# Minibinder mutations at the interface with a NUDIX domain-containing protein

The target was a NUDIX domain-containing protein from Alphaproteobacteria.

Target sequence: MGRLSKGITFGVRGLVLDGDRVLLVRHSYVPGWYLPGGAVEPRESAVDAIRRELLEEANLTVTGTPVLAGLFFNREMAARDHIALYHVTDWTLPALPKPNHEIVAVDFFPLAALPEGTTAATRRRLDEHLTGAAPSPTW

Starting minibinder sequence: EPLNMDAPDPELAALTDDEKVAIFASAWREKHKGDDSGPAVWRMMDGEDRAIFLKLYKRGVASPNKNPEALEEYNKLMPVLKRKYERRLARQ

Structure prediction before any mutation:
């Protein structure tokens, strides 16, 4: 067996839109607003990972099939990290979740007025969506 | 200097995978009373969480001029990772 530290890291992020608003999360341990998501677990497809992460982080149940928008090399980690972005268009949300030890805020924000501290990667993905530009190969 | 989590860090990008795991595992043992599960936790972390850790650790713990914001966020991060990944480890 190869050492597990040499495997590919693979994560998913969700672009969840409600009209002209986008779902963002704020973590307890880092400044900024991020697209929701996380690592793909063993025995889990990328689509199943984004379903699980949206439920865990945002109390959001995906009801349709997320559409892969792009696969991005995460240049900062350099060697073996990739992120799949999914557009999530069919979902239900009974209520936004209460803050917890990991996620201190979850909400929908206007695309025209993203909150202070929205990360540069998040802004790049949203700009690609809004302009119809081809996705960058890097996150 | 203000904490900027969006700034690229070529020094961190130049670390090998083994060096990154070793840094995390050492930090994990230090923070969690010698707990040896750091490498398993690292394997479950996505790349953004890994980058967050490396940046906060470098600026808040390993720097001779510790950034107080980075140290504060680092001290929040490590218990969050423990809580988050203990459940996933137990499911194995």
């Amino acid at each position: 067996m190869g050492r597990l530290s040499k495997g590919i890291t693979f994560g998913v992020r969700g672009l969840v839109l409600d009209g002209d608003r986008v779902l963002l999360v704020r973590h307890s341990y880092v400044p900024g607003w991020y697209l929701p998501g996380g690592a793909v677990e063993p025995r889990e497809s990328a689509v199943d990972a984004i379903r699980r992460e949206l439920l865990e982080e945002a109390n959001l149940t995906v009801t349709g099939t997320p559409v892969l928008a792009g696969l991005f090399f995460n240049r900062e980690m350099a060697a073996r990290d990739h992120i799949a972005l999914y557009h999530v268009t069919d979902w239900t949300l009974p209520a936004l979740p209460k803050p917890n030890h990991e996620i201190v805020a979850v909400d929908f924000f206007p695309l025209a007025a993203l909150p202070e501290g929205t990360t540069a990667a998040t802004r790049r993905r949203l700009d690609e969506h809004l302009t119809g530009a081809a996705p960058s190969p890097t996150w | 200097e203000p904490l900027n989590m969006d700034a690229p860090d070529p020094e961190l990008a130049a670390l090998t995978d083994d060096e990154k795991v070793a840094i995390f595992a050492s930090a994990w043992r230090e923070k969690h009373k010698g707990d040896d599960s750091g490498p398993a936790v690292w394997r479950m972390m996505d790349g953004e969480d890994r980058a967050i850790f490396l940046k906060l650790y470098k600026r808040g713990v390993a720097s001779p001029n510790k950034n107080p914001e980075a140290l504060e966020e680092y001290n929040k991060l490590m218990p969050v990772l423990k809580r988050k990944y203990e459940r996933r480890l137990a499911r194995q």

All structures and binding effects described here were predicted computationally, not measured in experiments.

## The target's Met77 and Tyr29 loops

The first mutation was lysine 20 to glutamate, in binder helix 2, where the lysine lay against target Met77 and hydrogen-bonded to its backbone. This change was expected to lower affinity relative to the starting design. Glu20 formed a salt bridge with target Lys6 but left Met77, as did binder Leu54. A carboxylate cannot donate a hydrogen bond as lysine does, and the new ion pair apparently did not compensate.

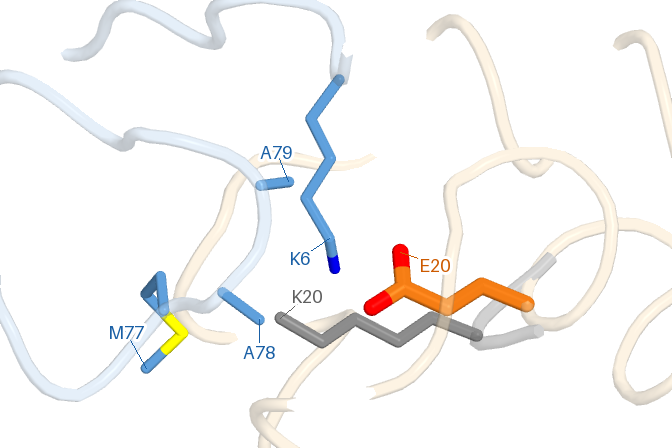
Lysine 20 to glutamate near target Lys6, Met77 and Ala78, with the old side chain in gray, the new one in orange and target residues in blue. Dashes in these pictures mark polar contacts in a single prediction; a bond that most other predictions lack is treated as absent in the text.

Leucine 77 to lysine changed a residue of binder helix 5 that rested on target Tyr29. Against the target, it made for a worse predicted binder. Lys77 still touched Tyr29, but binder Asp49 and Ile52 no longer did. A charged, flexible side chain probably supported the cluster around this ring less well, despite new salt bridges further along the helix.

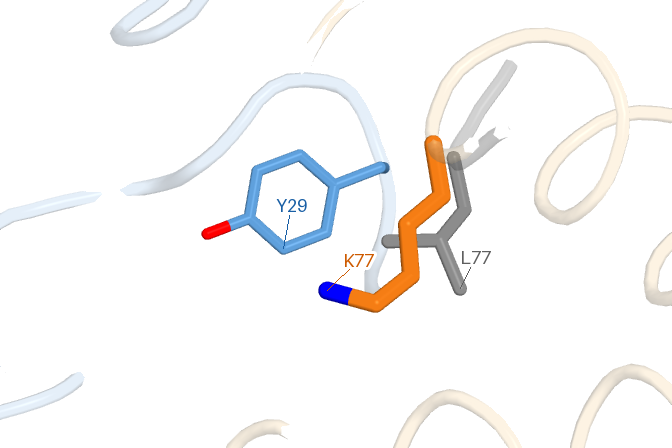
Leucine 77 to lysine beside target Tyr29.

Lysine 20 to phenylalanine put an aromatic ring in place of the amine bonded to the target's Met77 backbone. Set against the current lead, still the starting design, the variant was predicted to bind more weakly. Phe20 contacted target Met77 and Ala78 without a hydrogen bond, suggesting that nonpolar contact could not replace the polar one.

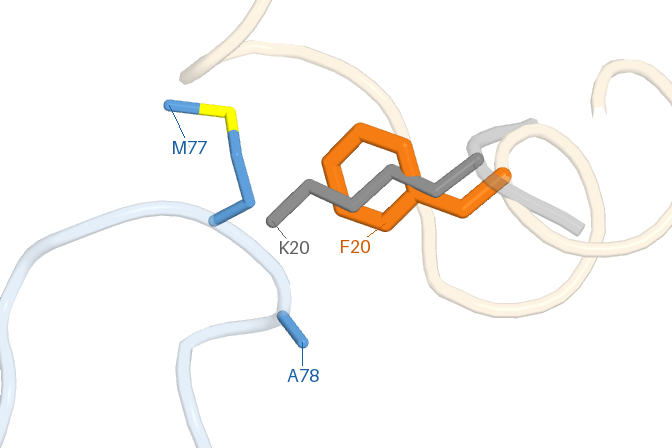
Lysine 20 to phenylalanine beside target Met77 and Ala78.

Leucine 77 to tyrosine enlarged the binder side chain next to target Tyr29. The mutation was expected to reduce affinity. Tyr77 kept that contact, but binder Met5 came away from target Val30 and Pro31. With the lysine result, this suggested that a compact aliphatic residue fitted here better than a longer or bulkier one.

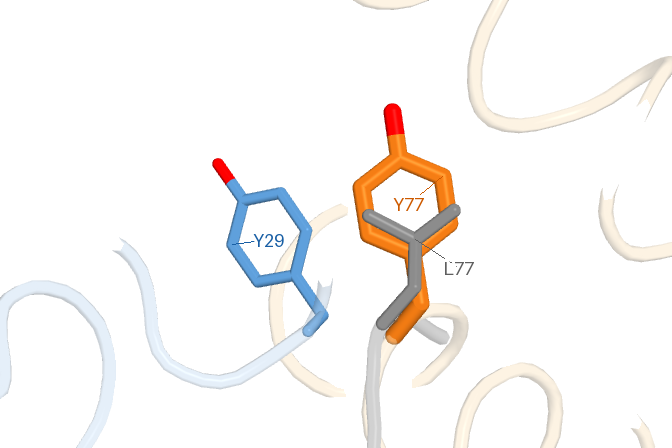
Leucine 77 to tyrosine beside target Tyr29.

Lysine 20 to valine shortened the binder side chain that reached target Met77. It made for a poorer binder in the model. Val20 touched only target Ala78, although binder Leu12 gained contact with Met77. Every replacement at position 20 had removed the hydrogen bond to the target backbone, the likeliest common cause, and the starting design remained the current lead.

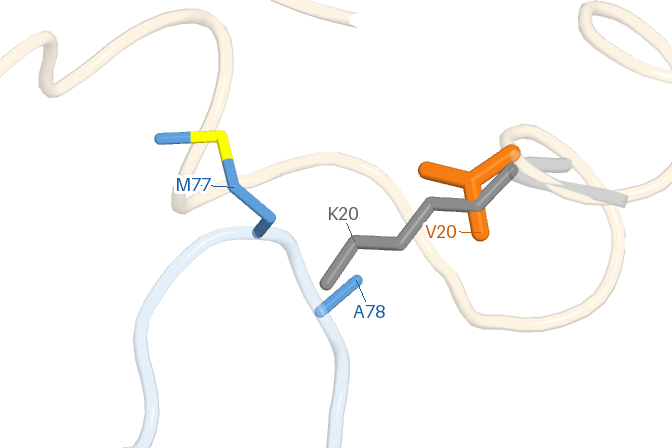
Lysine 20 to valine beside target Met77 and Ala78.

## The surface around target Glu41

Arginine 91 to glutamine neutralized a residue near the end of binder helix 5 that formed a salt bridge with target Glu41. The variant was computed to bind about as well as the current lead and was not kept. Gln91 had no persistent target contact. The bridge may have been dispensable because binder Arg88 also paired with Glu41.

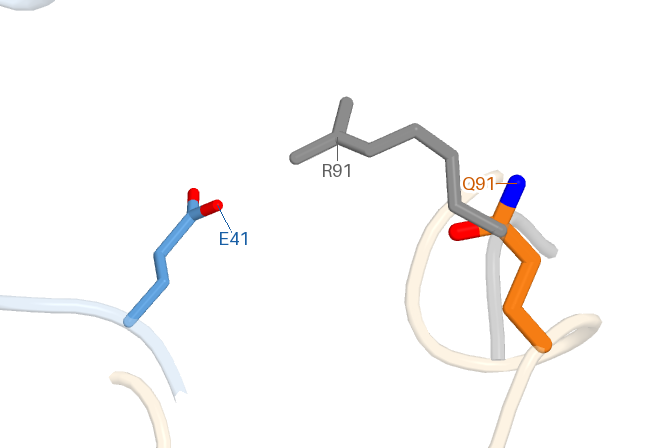
Arginine 91 to glutamine near target Glu41.

Arginine 88 to tyrosine, one helical turn earlier, replaced a residue that paired with target Glu41, Glu53 and Glu56 but also sat close to the positively charged target Arg52. The mutation was expected to raise affinity, and this variant became the current lead. Tyr88 lay against target Glu41 and Pro42. Binder Met44 gained contact with Glu41, and binder Arg87 formed a salt bridge with target Glu102. Relief of repulsion from Arg52, together with these adjustments, plausibly outweighed the lost ion pairs.

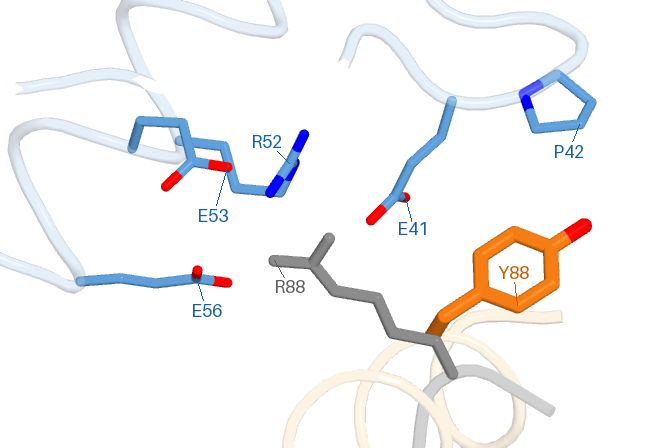
Arginine 88 to tyrosine among target Glu41, Pro42, Arg52, Glu53 and Glu56.

Methionine 44 to proline altered binder helix 3, where the methionine covered target Glu41 and Pro42. It made for a far worse predicted binder. The variant could not be placed on the target with confidence, so its contacts were unknown. Proline lacks both methionine's reach and a backbone amide hydrogen, and it may have distorted the helix.

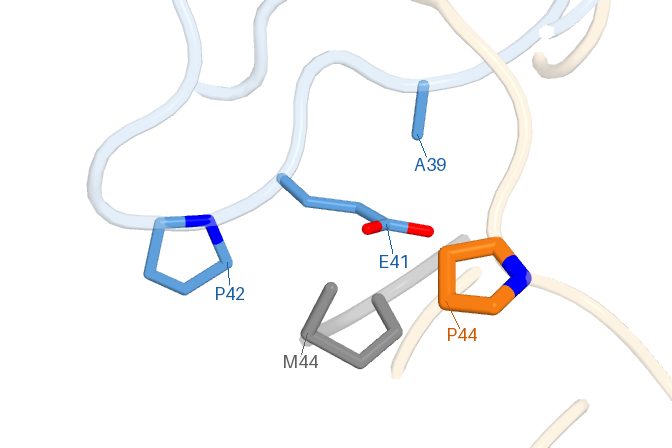
Methionine 44 to proline near target Ala39, Glu41 and Pro42, with the variant superimposed on the earlier design's pose.

Arginine 91 to isoleucine removed a binder side chain that now bridged to target Glu41 and Glu56, close to Arg52. Compared with the current lead, the variant was predicted to be a much weaker binder. Ile91 made no lasting target contact, and the contacts of binder Met44 with target Glu41 and binder Arg87 with target Glu102 disappeared. Since glutamine had been tolerated, charge loss alone was an incomplete explanation. Arg91 may have mattered more once Arg88 was gone, or the β-branched isoleucine may have suited the helix poorly.

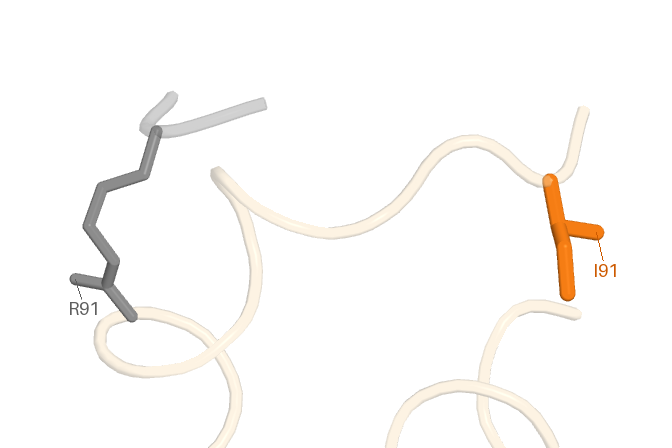
Arginine 91 to isoleucine, with the old binder superimposed on the new pose and no target residue close enough to be drawn.

## Binder helices 4 and 5

Alanine 51 to leucine enlarged a residue of binder helix 4 that touched target Glu76 and Met77. The mutation was expected to increase affinity, and it joined Tyr88 in the current lead. Leu51 had the same partners, while binder Lys20 lost its packing against Met77 but not its hydrogen bond. The larger aliphatic group probably filled the space beside the methionine more completely.

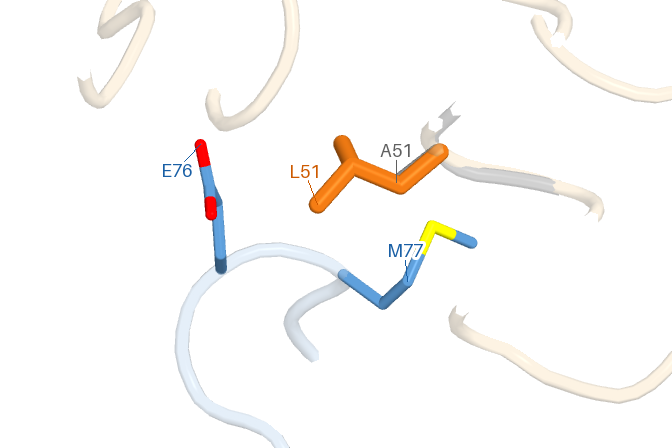
Alanine 51 to leucine beside target Glu76 and Met77.

Glutamate 73 to isoleucine made a residue of binder helix 5 nonpolar where it met target Tyr29. In the prediction, this made for a worse binder. Ile73 still reached only Tyr29, while binder Met5 lost target Val30 and binder Asp6 lost its hydrogen bond to the backbone of target Ala120. The short, branched side chain seemingly added no coverage of the loop to offset these losses.

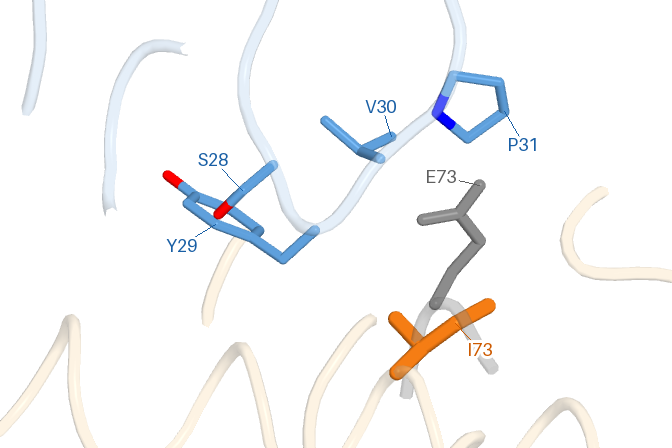
Glutamate 73 to isoleucine beside target Ser28, Tyr29, Val30 and Pro31.

Tyrosine 88 to asparagine exchanged the binder ring lying on target Glu41 and Pro42 for a small amide. The variant was modelled as roughly equivalent to the current lead, and Tyr88 was retained. Asn88 touched and hydrogen-bonded to Glu41 but did not reach Pro42. The earlier gain at this position may therefore have owed more to removing arginine than to adding a ring.

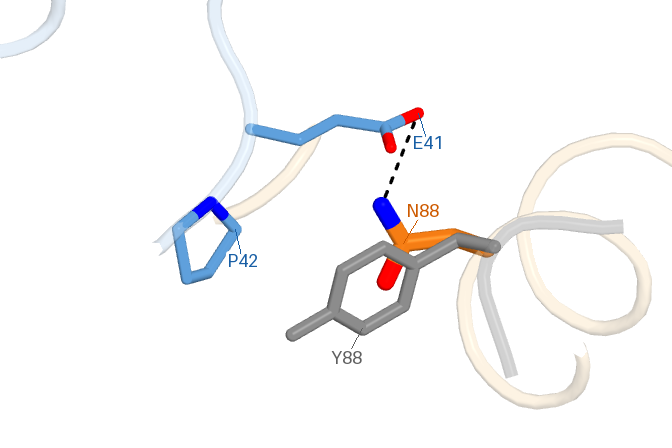
Tyrosine 88 to asparagine beside target Glu41 and Pro42.

Glutamate 69 to lysine reversed a charge in binder helix 5, at a residue that only grazed target Pro31. It was expected to leave affinity essentially intact and was not adopted. Lys69 found no stable partner on the target, consistent with a peripheral position where charge mattered little.

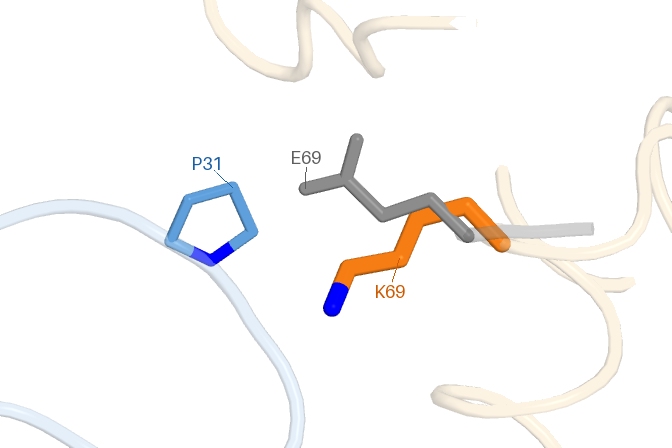
Glutamate 69 to lysine near target Pro31.

## From the target's N-terminus to the Arg13 strand

Valine 21 to isoleucine slightly lengthened a side chain of binder helix 2 that brushed target Ser5. It made for a binder of much the same predicted strength, and valine was kept. Ile21 remained at the margin of Ser5, so the extra carbon probably buried little. The salt bridge between binder Asp17 and target Arg80 was lost without evident cost.

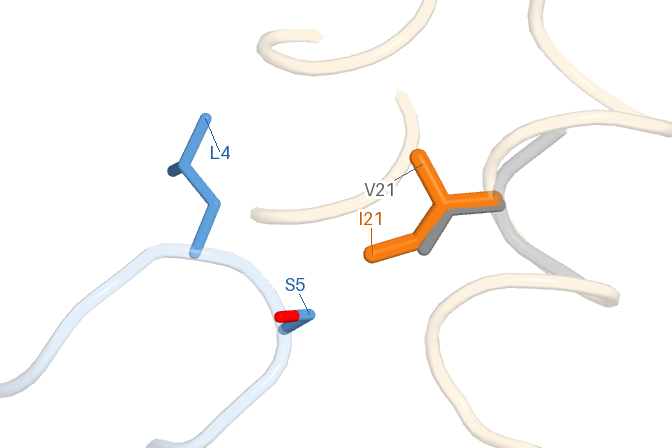
Valine 21 to isoleucine near target Leu4 and Ser5.

Leucine 54 to phenylalanine changed a residue of binder helix 4 that was only marginally in contact with target Met77. The variant was computed to be on a par with the current lead and was not carried forward. Phe54 settled against Met77, as did binder Lys20, but binder Met5 lost target Pro31 and binder Asp6 lost its hydrogen bond to target Ala120. Gains and losses may have cancelled.

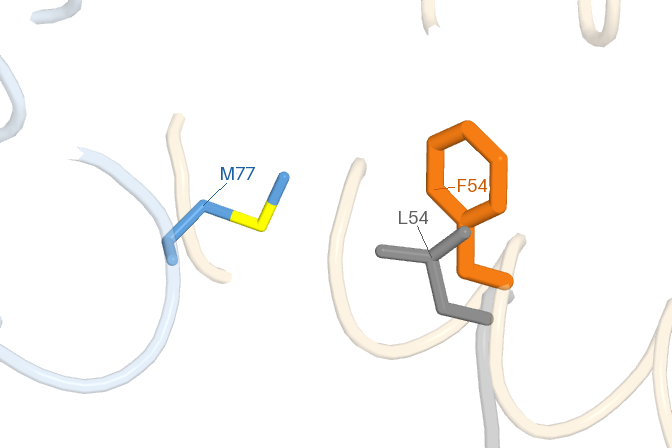
Leucine 54 to phenylalanine beside target Met77.

Glutamate 73 to tyrosine introduced an aromatic ring where the binder's glutamate touched target Tyr29. This mutation was expected to raise affinity greatly, and the variant became the current lead. Tyr73 extended across target Ser28, Tyr29, Val30 and Pro31. Because isoleucine had also removed the charge yet fared worse, the gain probably came from the broad ring covering this largely nonpolar loop. The backbone of binder Gly47 also gained a hydrogen bond to target Asp81, but that bond had appeared in the isoleucine variant too.

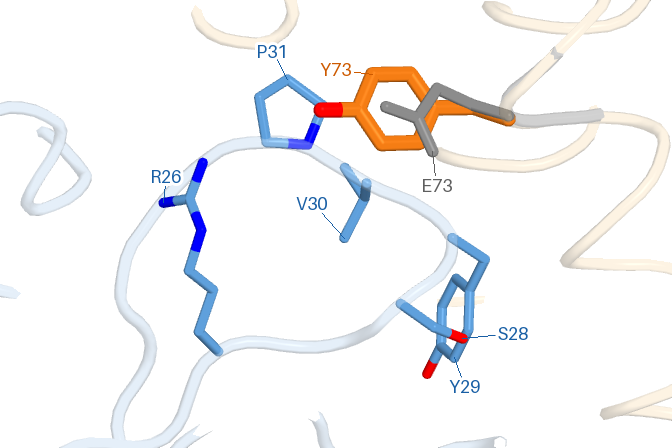
Glutamate 73 to tyrosine beside target Arg26, Ser28, Tyr29, Val30 and Pro31.

Aspartate 46 to serine altered a binder loop residue that formed a salt bridge with target Arg13 and lay against target Gly38 and Ala39. It made for a largely unchanged predicted binder, and aspartate was retained. Ser46 touched only Ala39, and the bond from binder Gly47 to target Asp81 was lost. Binder Glu48 still paired with Arg13, which may explain the tolerance.

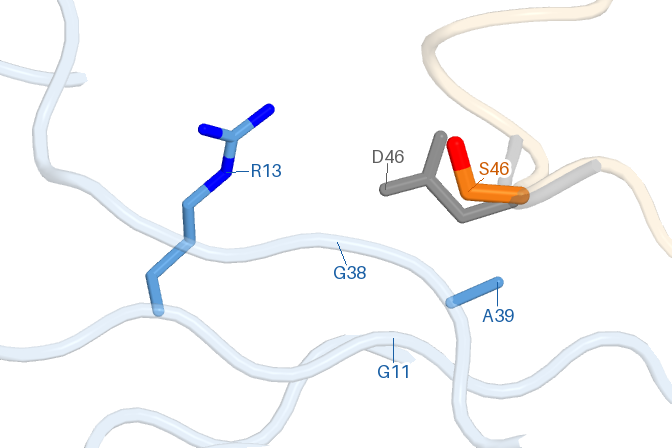
Aspartate 46 to serine near target Gly11, Arg13, Gly38 and Ala39.

## The final design and the target's preferences

The best design combined arginine 88 to tyrosine, alanine 51 to leucine and glutamate 73 to tyrosine. It was predicted to bind far better than the starting design, with a confidently modelled interface.

Final minibinder sequence: EPLNMDAPDPELAALTDDEKVAIFASAWREKHKGDDSGPAVWRMMDGEDRLIFLKLYKRGVASPNKNPEALEYYNKLMPVLKRKYERYLARQ

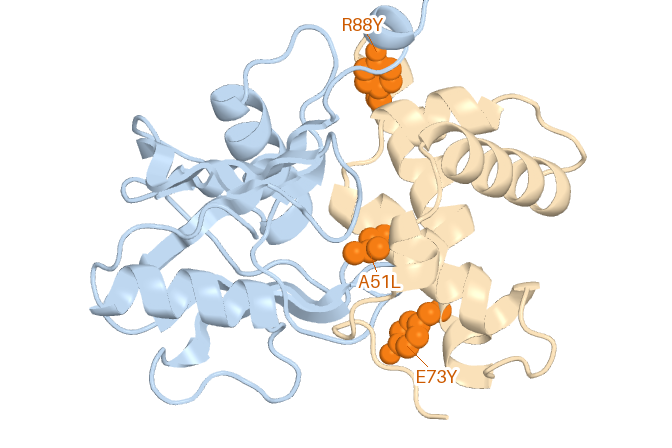
The final complex, with the target in pale blue, the binder in pale orange and side chains that differ from the start as orange spheres.

The predictions favored broad coverage of the target loop from Ser28 to Pro31, with tyrosine at binder position 73 and a compact leucine at 77, supported by binder Asp49 and Ile52 around target Tyr29. At target Glu76 and Met77, they favored leucine over alanine at binder position 51, and a lysine at 20 able to hydrogen-bond to the target backbone. Near target Glu41, they favored a neutral residue at binder position 88, either tyrosine or asparagine, alongside Met44 and Arg91. Target Arg13 kept an acidic partner in binder Glu48, which was never varied. Binder positions 21, 46, 54 and 69 each tolerated the one replacement tried.

The predictions argued most strongly against proline at binder position 44 and, alongside Tyr88, isoleucine at 91. They also disfavored isoleucine at 73, lysine or tyrosine at 77, and glutamate, phenylalanine or valine at 20. Added salt bridges were a poor guide on this target, where the predicted gains came from fuller coverage of its loops and, probably, from removing a positive charge beside its Arg52.